A protein surface that mixes acidic, basic and hydrophobic side chains, many of them on loops, poses an awkward problem: a binder must cover nonpolar groups without stranding charged ones away from water. The target here, a gamma-glutamylcyclotransferase AIG2-like domain-containing protein from Burkholderiales, presents such a surface. All structures and binding outcomes below are predictions, with no measurements behind them.

Target sequence: MPEPSTPPEPCFAAAPERRVFVYGTLRRGGSNDIRRFGPPPARHVADGVVDGVLYDLGAYPGLVLGGGGPVRGEVHAVTAELERQLDRLEEVREDDDGEYRRRRVAVRTEAGGTLDCLVYEIHPSRIAGRPVIGGGDWLAHVADRRPPAV

Starting minibinder, 71 residues: QASGRTLRERLEKLKPSEPARRLLRTAIVLGLIPDDMDVDEAEEHVEEIVEKMGADEDEFLEALEKLRKAQ

Backbone model:
Amino acid sequence: MPEPSTPPEPCFAAAPERRVFVYGTLRRGGSNDIRRFGPPPARHVADGVVDGVLYDLGAYPGLVLGGGGPVRGEVHAVTAELERQLDRLEEVREDDDGEYRRRRVAVRTEAGGTLDCLVYEIHPSRIAGRPVIGGGDWLAHVADRRPPAV
Amino acid sequence: QASGRTLRERLEKLKPSEPARRLLRTAIVLGLIPDDMDVDEAEEHVEEIVEKMGADEDEFLEALEKLRKAQ
């Protein structure tokens, strides 16, 4: 049975929310829009940014945390099942040697606070020779590089 | 052999940077392709799969061919 509306003074009334920060194809309007995963589907929580460098891997991007400017993305609340689907999609490995690695990051939201989130960071070995996305916004980048008529 | 590799296991033969790998994995994760379906079976259903995931048919077919070659 679903809980009623959130009480004003919760103690341990609900399990901690699972939050994921998505910055690439999983963003709303992206080629793998996260809302298609589940059920239950992800729930959008906030738009925000993290510090890092976003790389163009062709059909999808990779984020390396730290160093760079803001990388734009979205925070979504997910179930454990959906998180497992994302782990499979991102090829996470127990030895942290998969294409993407699970990391924790403080996302700066548009509302001005921060949210602690799971993020899938590209393994550094995958970015050799790949272009940096200087604007830190995958969807804007894809829109700008839309293939010509050839 | 009576036992074949799942599509998921065969995908591991593609290089991590290969775009076909992520395209096909998305279809599996979304449940549009059972992971025990072989490449020929997936090809037979390609129109339905690409319609549901919003993918380009030629790109998806090319991805399946890359998987077939990656034995």

Every swap is in the binder. Each mutant is made from, and compared with, the best design so far, called the reference. The first reference is the starting design, which has no reliable placement on the target.

## Mutant 1: Thr26Val

The predicted verdict on Thr26Val is a roughly equivalent binder. The swap trades a hydroxyl for a methyl in helix 2, but neither version docks convincingly, so no contacts can be compared. Thr26 stays.

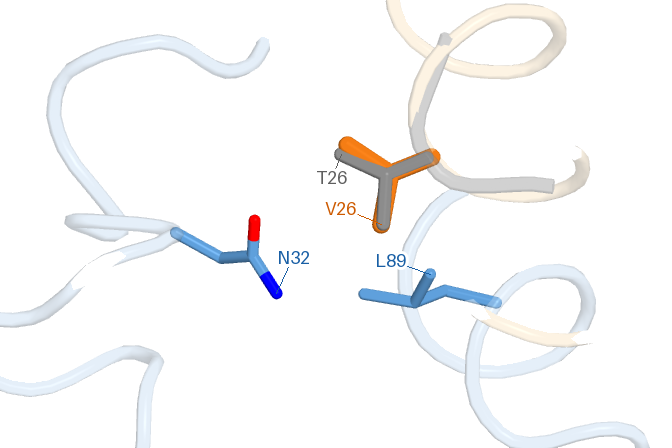
Thr26Val, with the old side chain in gray, the new one in orange, and target Asn32 and Leu89 in blue. Here and below, any dashes link polar atoms that lie close in one sampled model; the text counts only contacts that most of the models share.

## Mutant 2: Arg25Tyr

With Arg25Tyr applied, binding is expected to be reduced. Helix 2 gives up a positive charge for an aromatic ring, and the binder's placement remains uncertain. The swap is dropped.

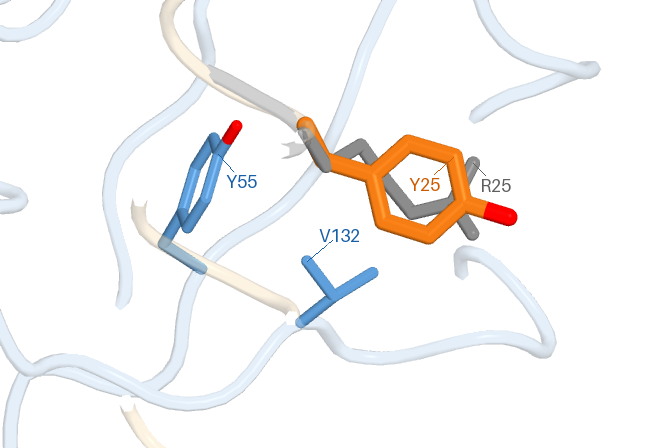
Arg25Tyr with target Tyr55 and Val132, the old binder overlaid on the new pose.

## Mutant 3: Val29Glu

Following Val29Glu, predicted binding is reduced. A small hydrophobic side chain in helix 2 becomes a carboxylate, which is costly to bury, although no trustworthy complex shows whether that matters here. Val29 stays.

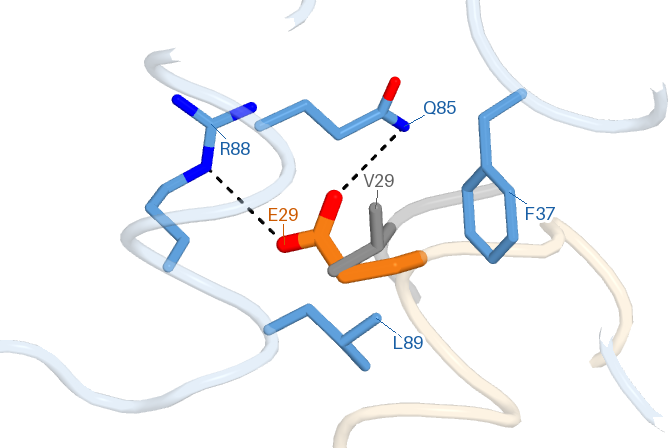
Val29Glu with target Phe37, Gln85, Arg88 and Leu89.

## Mutant 4: Arg25Ala/Met53Gln

Arg25Ala/Met53Gln is computed to be an impaired binder. Helix 2 loses a charge while helix 3 gains a polar amide. With no dependable contacts and two simultaneous changes, the cause stays open, and neither is kept.

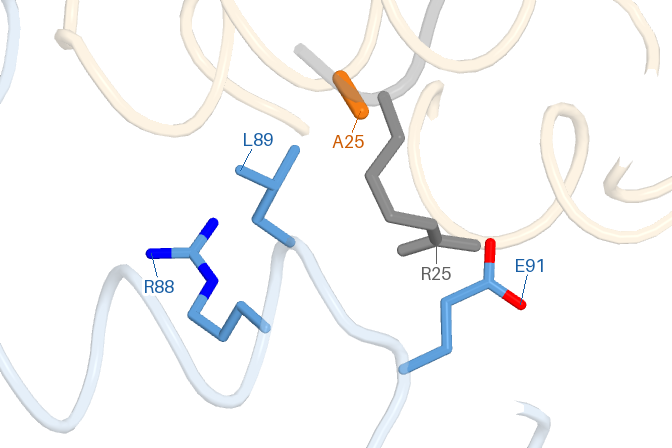
Arg25Ala with target Arg88, Leu89 and Glu91.

## Mutant 5: Met53Phe

With Met53Phe in place, binding is predicted to weaken. A rigid ring replaces a flexible chain in helix 3 without settling the binder on the target. The reference stands.

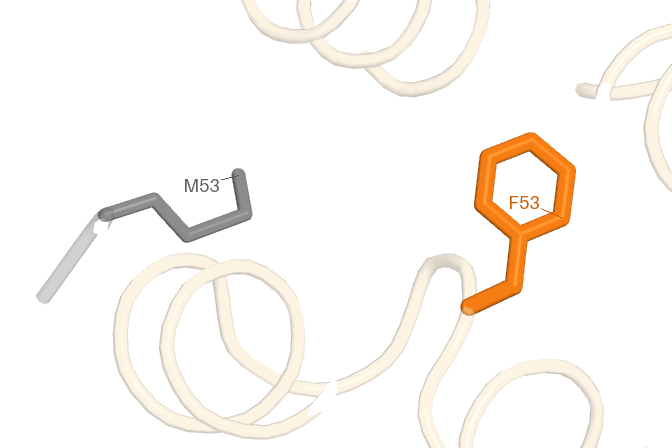
Met53Phe, the old binder overlaid on the new pose, with no target residue near enough to draw.

## Mutant 6: Arg22His

After Arg22His, modelled binding is reduced. Histidine is shorter than arginine and mostly neutral, but the docking is too uncertain to tie either property to the loss. Helix 2 keeps Arg22.

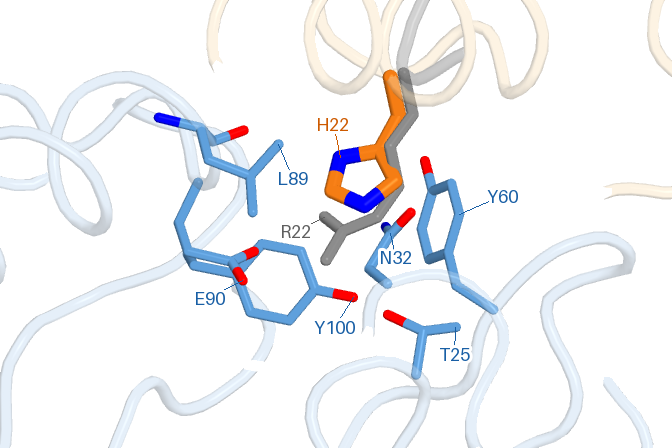
Arg22His with target residues including Tyr60, Glu90 and Tyr100.

## Mutant 7: Arg21Tyr/Gly54Ser

For Arg21Tyr/Gly54Ser, the prediction is an impaired binder. The pair removes a charge from helix 2 and restricts a flexible loop position. No credible interface emerges to explain the result, and both swaps are discarded.

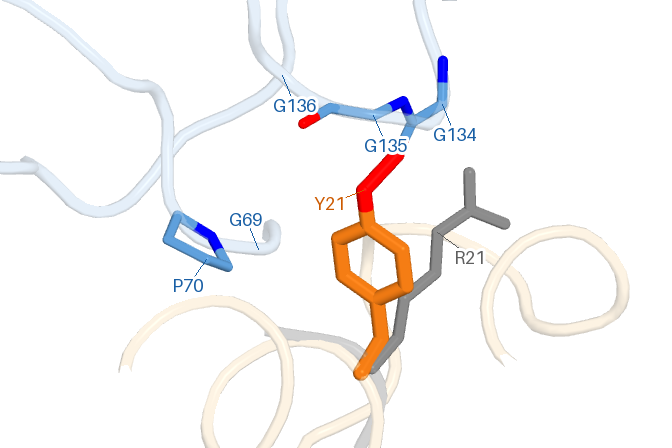
Arg21Tyr with target residues including Pro70 and Gly135, the old binder overlaid on the new pose.

## Mutant 8: Ser17Thr/Arg22Asn

With Ser17Thr/Arg22Asn applied, binding is expected to fall. A loop residue gains a methyl branch and a helix 2 arginine becomes a short amide. Placement is still unresolved, so the cause is unclear and the reference holds.

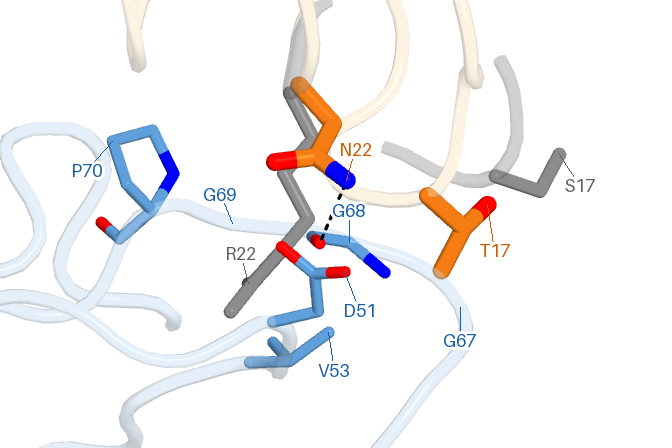
Ser17Thr/Arg22Asn with target residues including Asp51, Val53 and Pro70, the old binder overlaid on the new pose.

## Mutant 9: Arg8Lys/Arg25Met

Following Arg8Lys/Arg25Met, predicted binding is about unaltered. Helix 1 keeps its charge and helix 2 loses one. Neither swap is adopted, and a tie between two poorly placed designs says little about what a formed interface would tolerate.

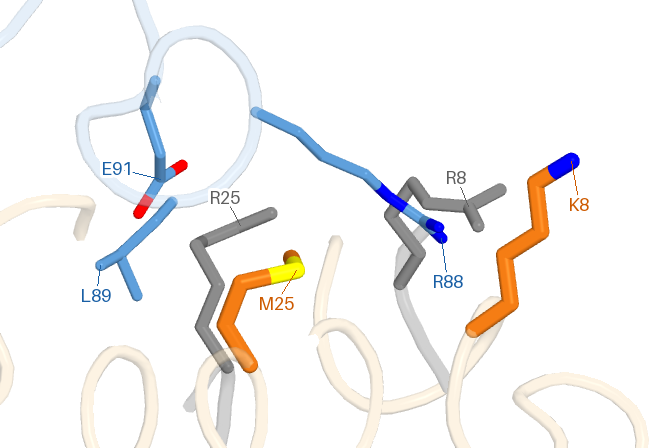
Arg8Lys/Arg25Met with target Arg88, Leu89 and Glu91.

## Mutant 10: Pro16Tyr

The computed verdict on Pro16Tyr is a greatly improved binder. Where the proline version has no defined interface, Tyr16 reaches from a binder loop to lie against target Glu91, Gly98, Glu99 and Arg126. Tyrosine plausibly suits this patch because its ring can rest on the carbon stems of charged side chains while its hydroxyl tolerates their polar ends. Removing proline may also free the backbone.

Helix 2 now has identifiable partners too: binder Arg22 forms a salt bridge with target Glu90, and binder Arg25 with target Glu91. This mutant becomes the reference.

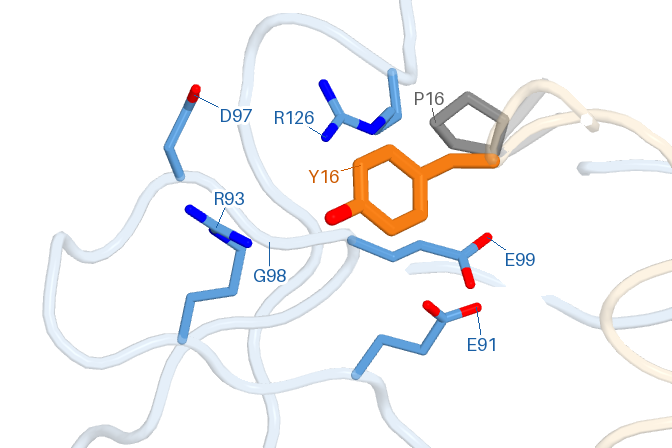
Pro16Tyr with target Glu91, Arg93, Asp97, Gly98, Glu99 and Arg126.

## Mutant 11: Tyr16Phe/Arg22Asn

With Tyr16Phe/Arg22Asn applied, predicted binding drops sharply. The binder no longer docks reliably. Phenylalanine keeps the ring but offers no hydroxyl to the charged patch, while asparagine cannot reproduce Arg22's salt bridge to target Glu90 and may miss its contact with target Tyr60. Either loss could be responsible, and both swaps are rejected.

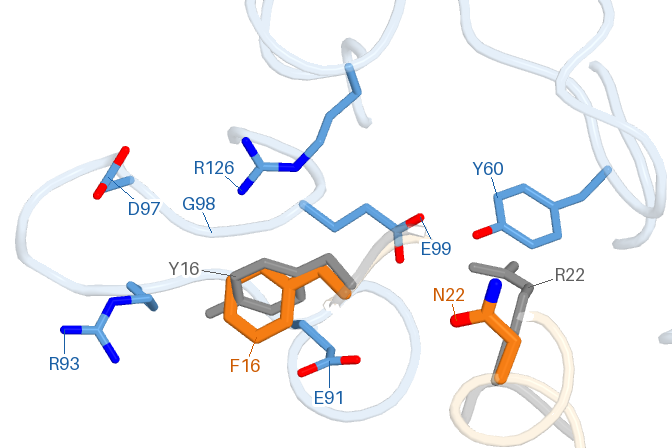
Tyr16Phe/Arg22Asn overlaid on the earlier pose, with target residues including Tyr60, Glu91, Glu99 and Arg126.

## Mutant 12: Arg25Ser

Following Arg25Ser, modelled binding is greatly reduced. In the reference, binder Arg25 lies against target Leu89 and Glu91 and pairs its charge with the latter. With serine, the complex becomes uncertain, probably because a short neutral side chain does neither job. Arg25 stays.

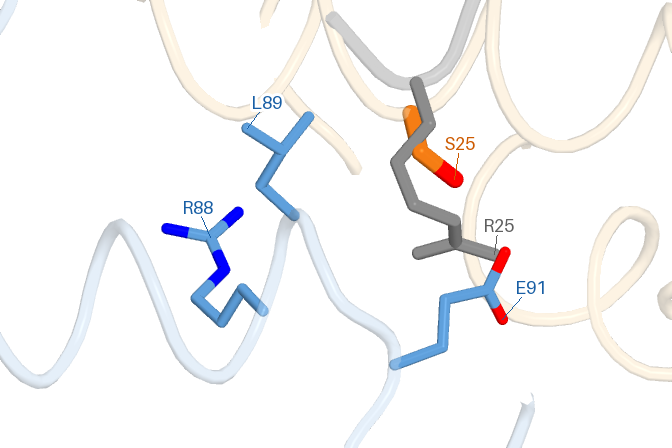
Arg25Ser with target Arg88, Leu89 and Glu91.

## Mutant 13: Glu18Asn

Glu18Asn is predicted to give an impaired binder. Neither residue at this loop position touches the target consistently, so the contacts do not explain the decline. The reference is unchanged.

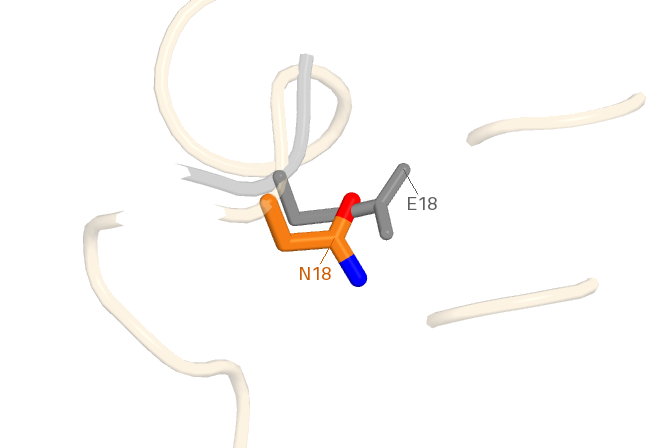
Glu18Asn, with no target residue near enough to draw.

## Mutant 14: Ser17Pro/Pro34Asp

With Ser17Pro/Pro34Asp applied, binding is expected to be enhanced. Binder Ser17 only grazes target Tyr60 and Arg130, whereas Pro17 nestles against both and against Leu57. Binder position 34, in another loop, makes no lasting contact before or after.

Hydrogen bonds appear from binder Tyr16 to target Glu91 and from the binder's Glu18 backbone to target Tyr60, while one from the binder's Val29 backbone to target Gln85 disappears. Proline may add nonpolar surface and stiffen the loop, but its share of the gain is not isolated. Both swaps enter the reference.

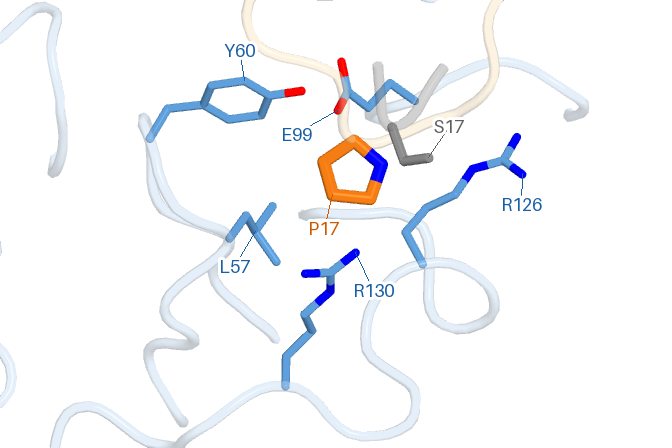
Ser17Pro with target Leu57, Tyr60, Glu99, Arg126 and Arg130.

## Mutant 15: Tyr16Pro/Val29Asn

After Tyr16Pro/Val29Asn, computed binding is far weaker. The binder loses its defined placement. Proline removes the ring and its hydrogen bond to target Glu91, and asparagine puts an amide where valine rests on target Phe37, Gln85, Arg88 and Leu89. Mutant 10 suggests that losing tyrosine is costly, but asparagine's contribution is unknown. Neither is kept.

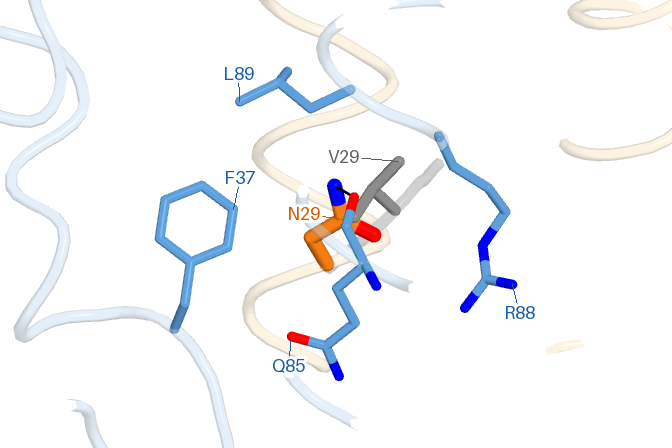
Val29Asn with target Phe37, Gln85, Arg88 and Leu89.

## Mutant 16: Pro17Ala/Val29Trp

The predicted verdict on Pro17Ala/Val29Trp is a severely impaired binder. No convincing complex remains. Alanine gives up the ring that meets target Leu57, Tyr60 and Arg130, and tryptophan may be too bulky for valine's place beside target Phe37 and Leu89. The effects cannot be separated, and the reference stands.

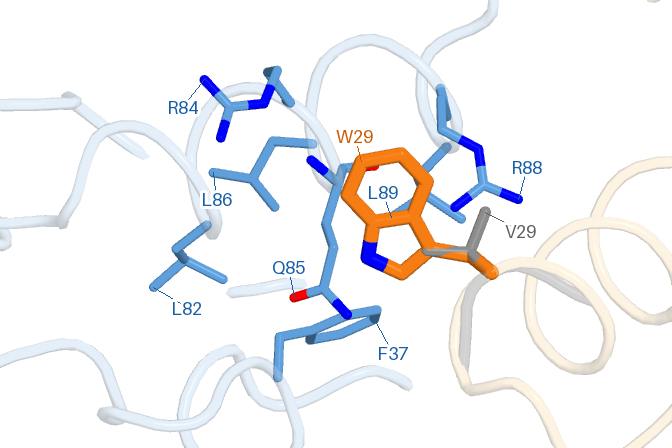
Val29Trp overlaid on the earlier pose, with target residues including Phe37, Gln85, Arg88 and Leu89.

## Mutant 17: Glu18Asn

With Glu18Asn applied to the present reference, predicted binding is enhanced. Both residues hydrogen-bond to target Tyr60 through the binder backbone, so their direct contacts do not explain the gain. Elsewhere, binder Val29 regains its backbone hydrogen bond to target Gln85, and binder Arg21 loses its packing against target Glu91.

The same swap is unfavorable in mutant 13, before Ser17Pro/Pro34Asp. Perhaps asparagine suits the loop only once the neighboring proline shapes it. This mutant becomes the reference.

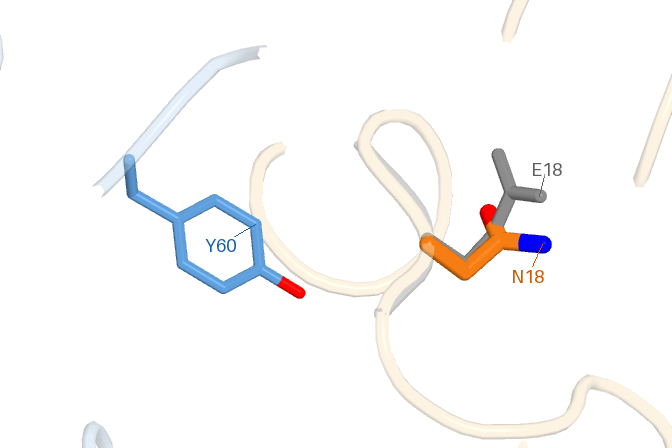
Glu18Asn with target Tyr60.

## Mutant 18: Arg25Trp

Following Arg25Trp, modelled binding is greatly reduced. Tryptophan still meets target Glu91, but with a hydrogen bond in place of the salt bridge, and it leans on Arg88 instead of Leu89. Binder Arg22 gains a salt bridge to target Glu99 and contact with Tyr100.

Meanwhile, binder Tyr16 loses packing against target Glu91 and Gly98, as does binder Pro17 against target Tyr60. The lost charge pair and loosened loop probably outweigh the new contacts. Arg25 is retained.

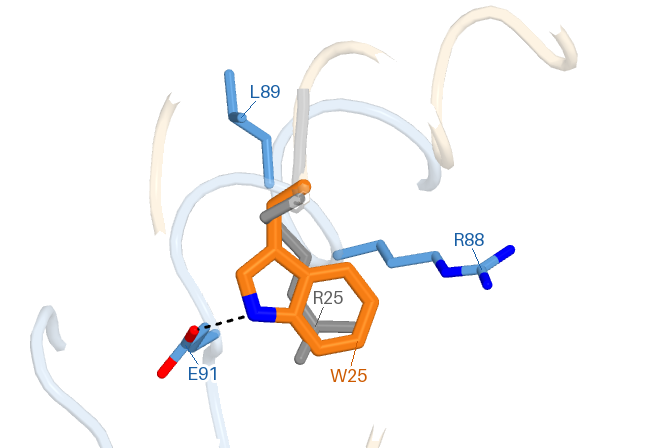
Arg25Trp with target Arg88, Leu89 and Glu91.

## Mutant 19: Tyr16His

Tyr16His is computed to be an impaired binder. Histidine still lies against target Glu91, Glu99 and Arg126, but loses contact with Gly98 and trades tyrosine's hydrogen bonds to Glu91 and Arg93 for one to Glu99. The smaller ring probably cannot reach as far as the tyrosine hydroxyl. Tyr16 stays.

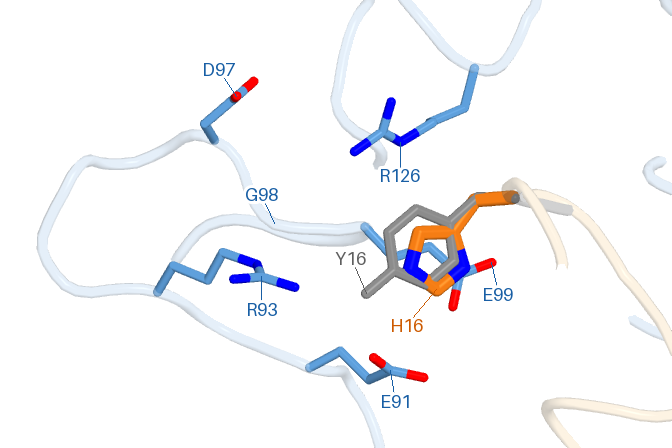
Tyr16His with target Glu91, Arg93, Asp97, Gly98, Glu99 and Arg126.

## What this target wants

The best design is mutant 17, which carries Pro16Tyr/Ser17Pro/Glu18Asn/Pro34Asp. It has a confidently modelled interface and is predicted to bind far better than the start.

Final sequence: QASGRTLRERLEKLKYPNPARRLLRTAIVLGLIDDDMDVDEAEEHVEEIVEKMGADEDEFLEALEKLRKAQ

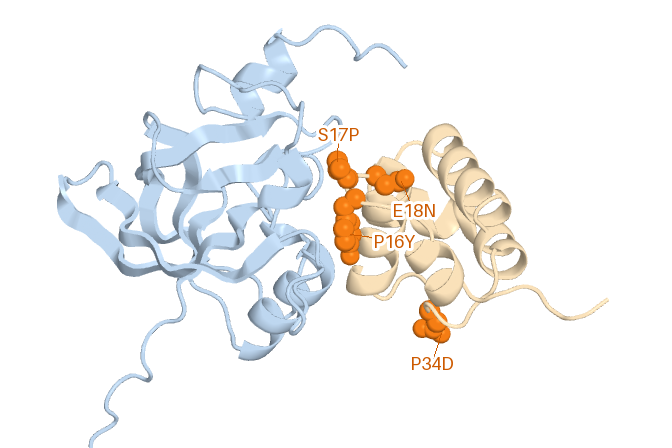
The final complex, with the target in pale blue, the binder in pale orange, and side chains that differ from the start as orange spheres.

The predictions favor a binder loop and helix working together. In the loop, position 16 prefers tyrosine, an aromatic ring with a polar tip that reaches target Glu91 and Arg93. Binder Pro17, adopted together with Asp34, offers a compact nonpolar surface to target Leu57 and Tyr60. Asn18 is favored only with that pair present.

On helix 2, the favored design presents long, positive side chains: Arg21 and Arg25 pair with target Glu91, and Arg22 with target Glu90. The evidence is clearest for Arg25, where both serine and tryptophan are very costly on their own. Modest hydrophobic side chains, binder Val29 and Leu30, cover target Phe37, while binder Thr26 hydrogen-bonds to target Asn32 and the binder's Met53 backbone to target Arg36.

The predictions argue against shortening Tyr16 or neutralizing the interface arginines. They also disfavor charged, polar or bulky residues at binder position 29, though more tentatively, because those results come from paired swaps or from a binder with no settled placement.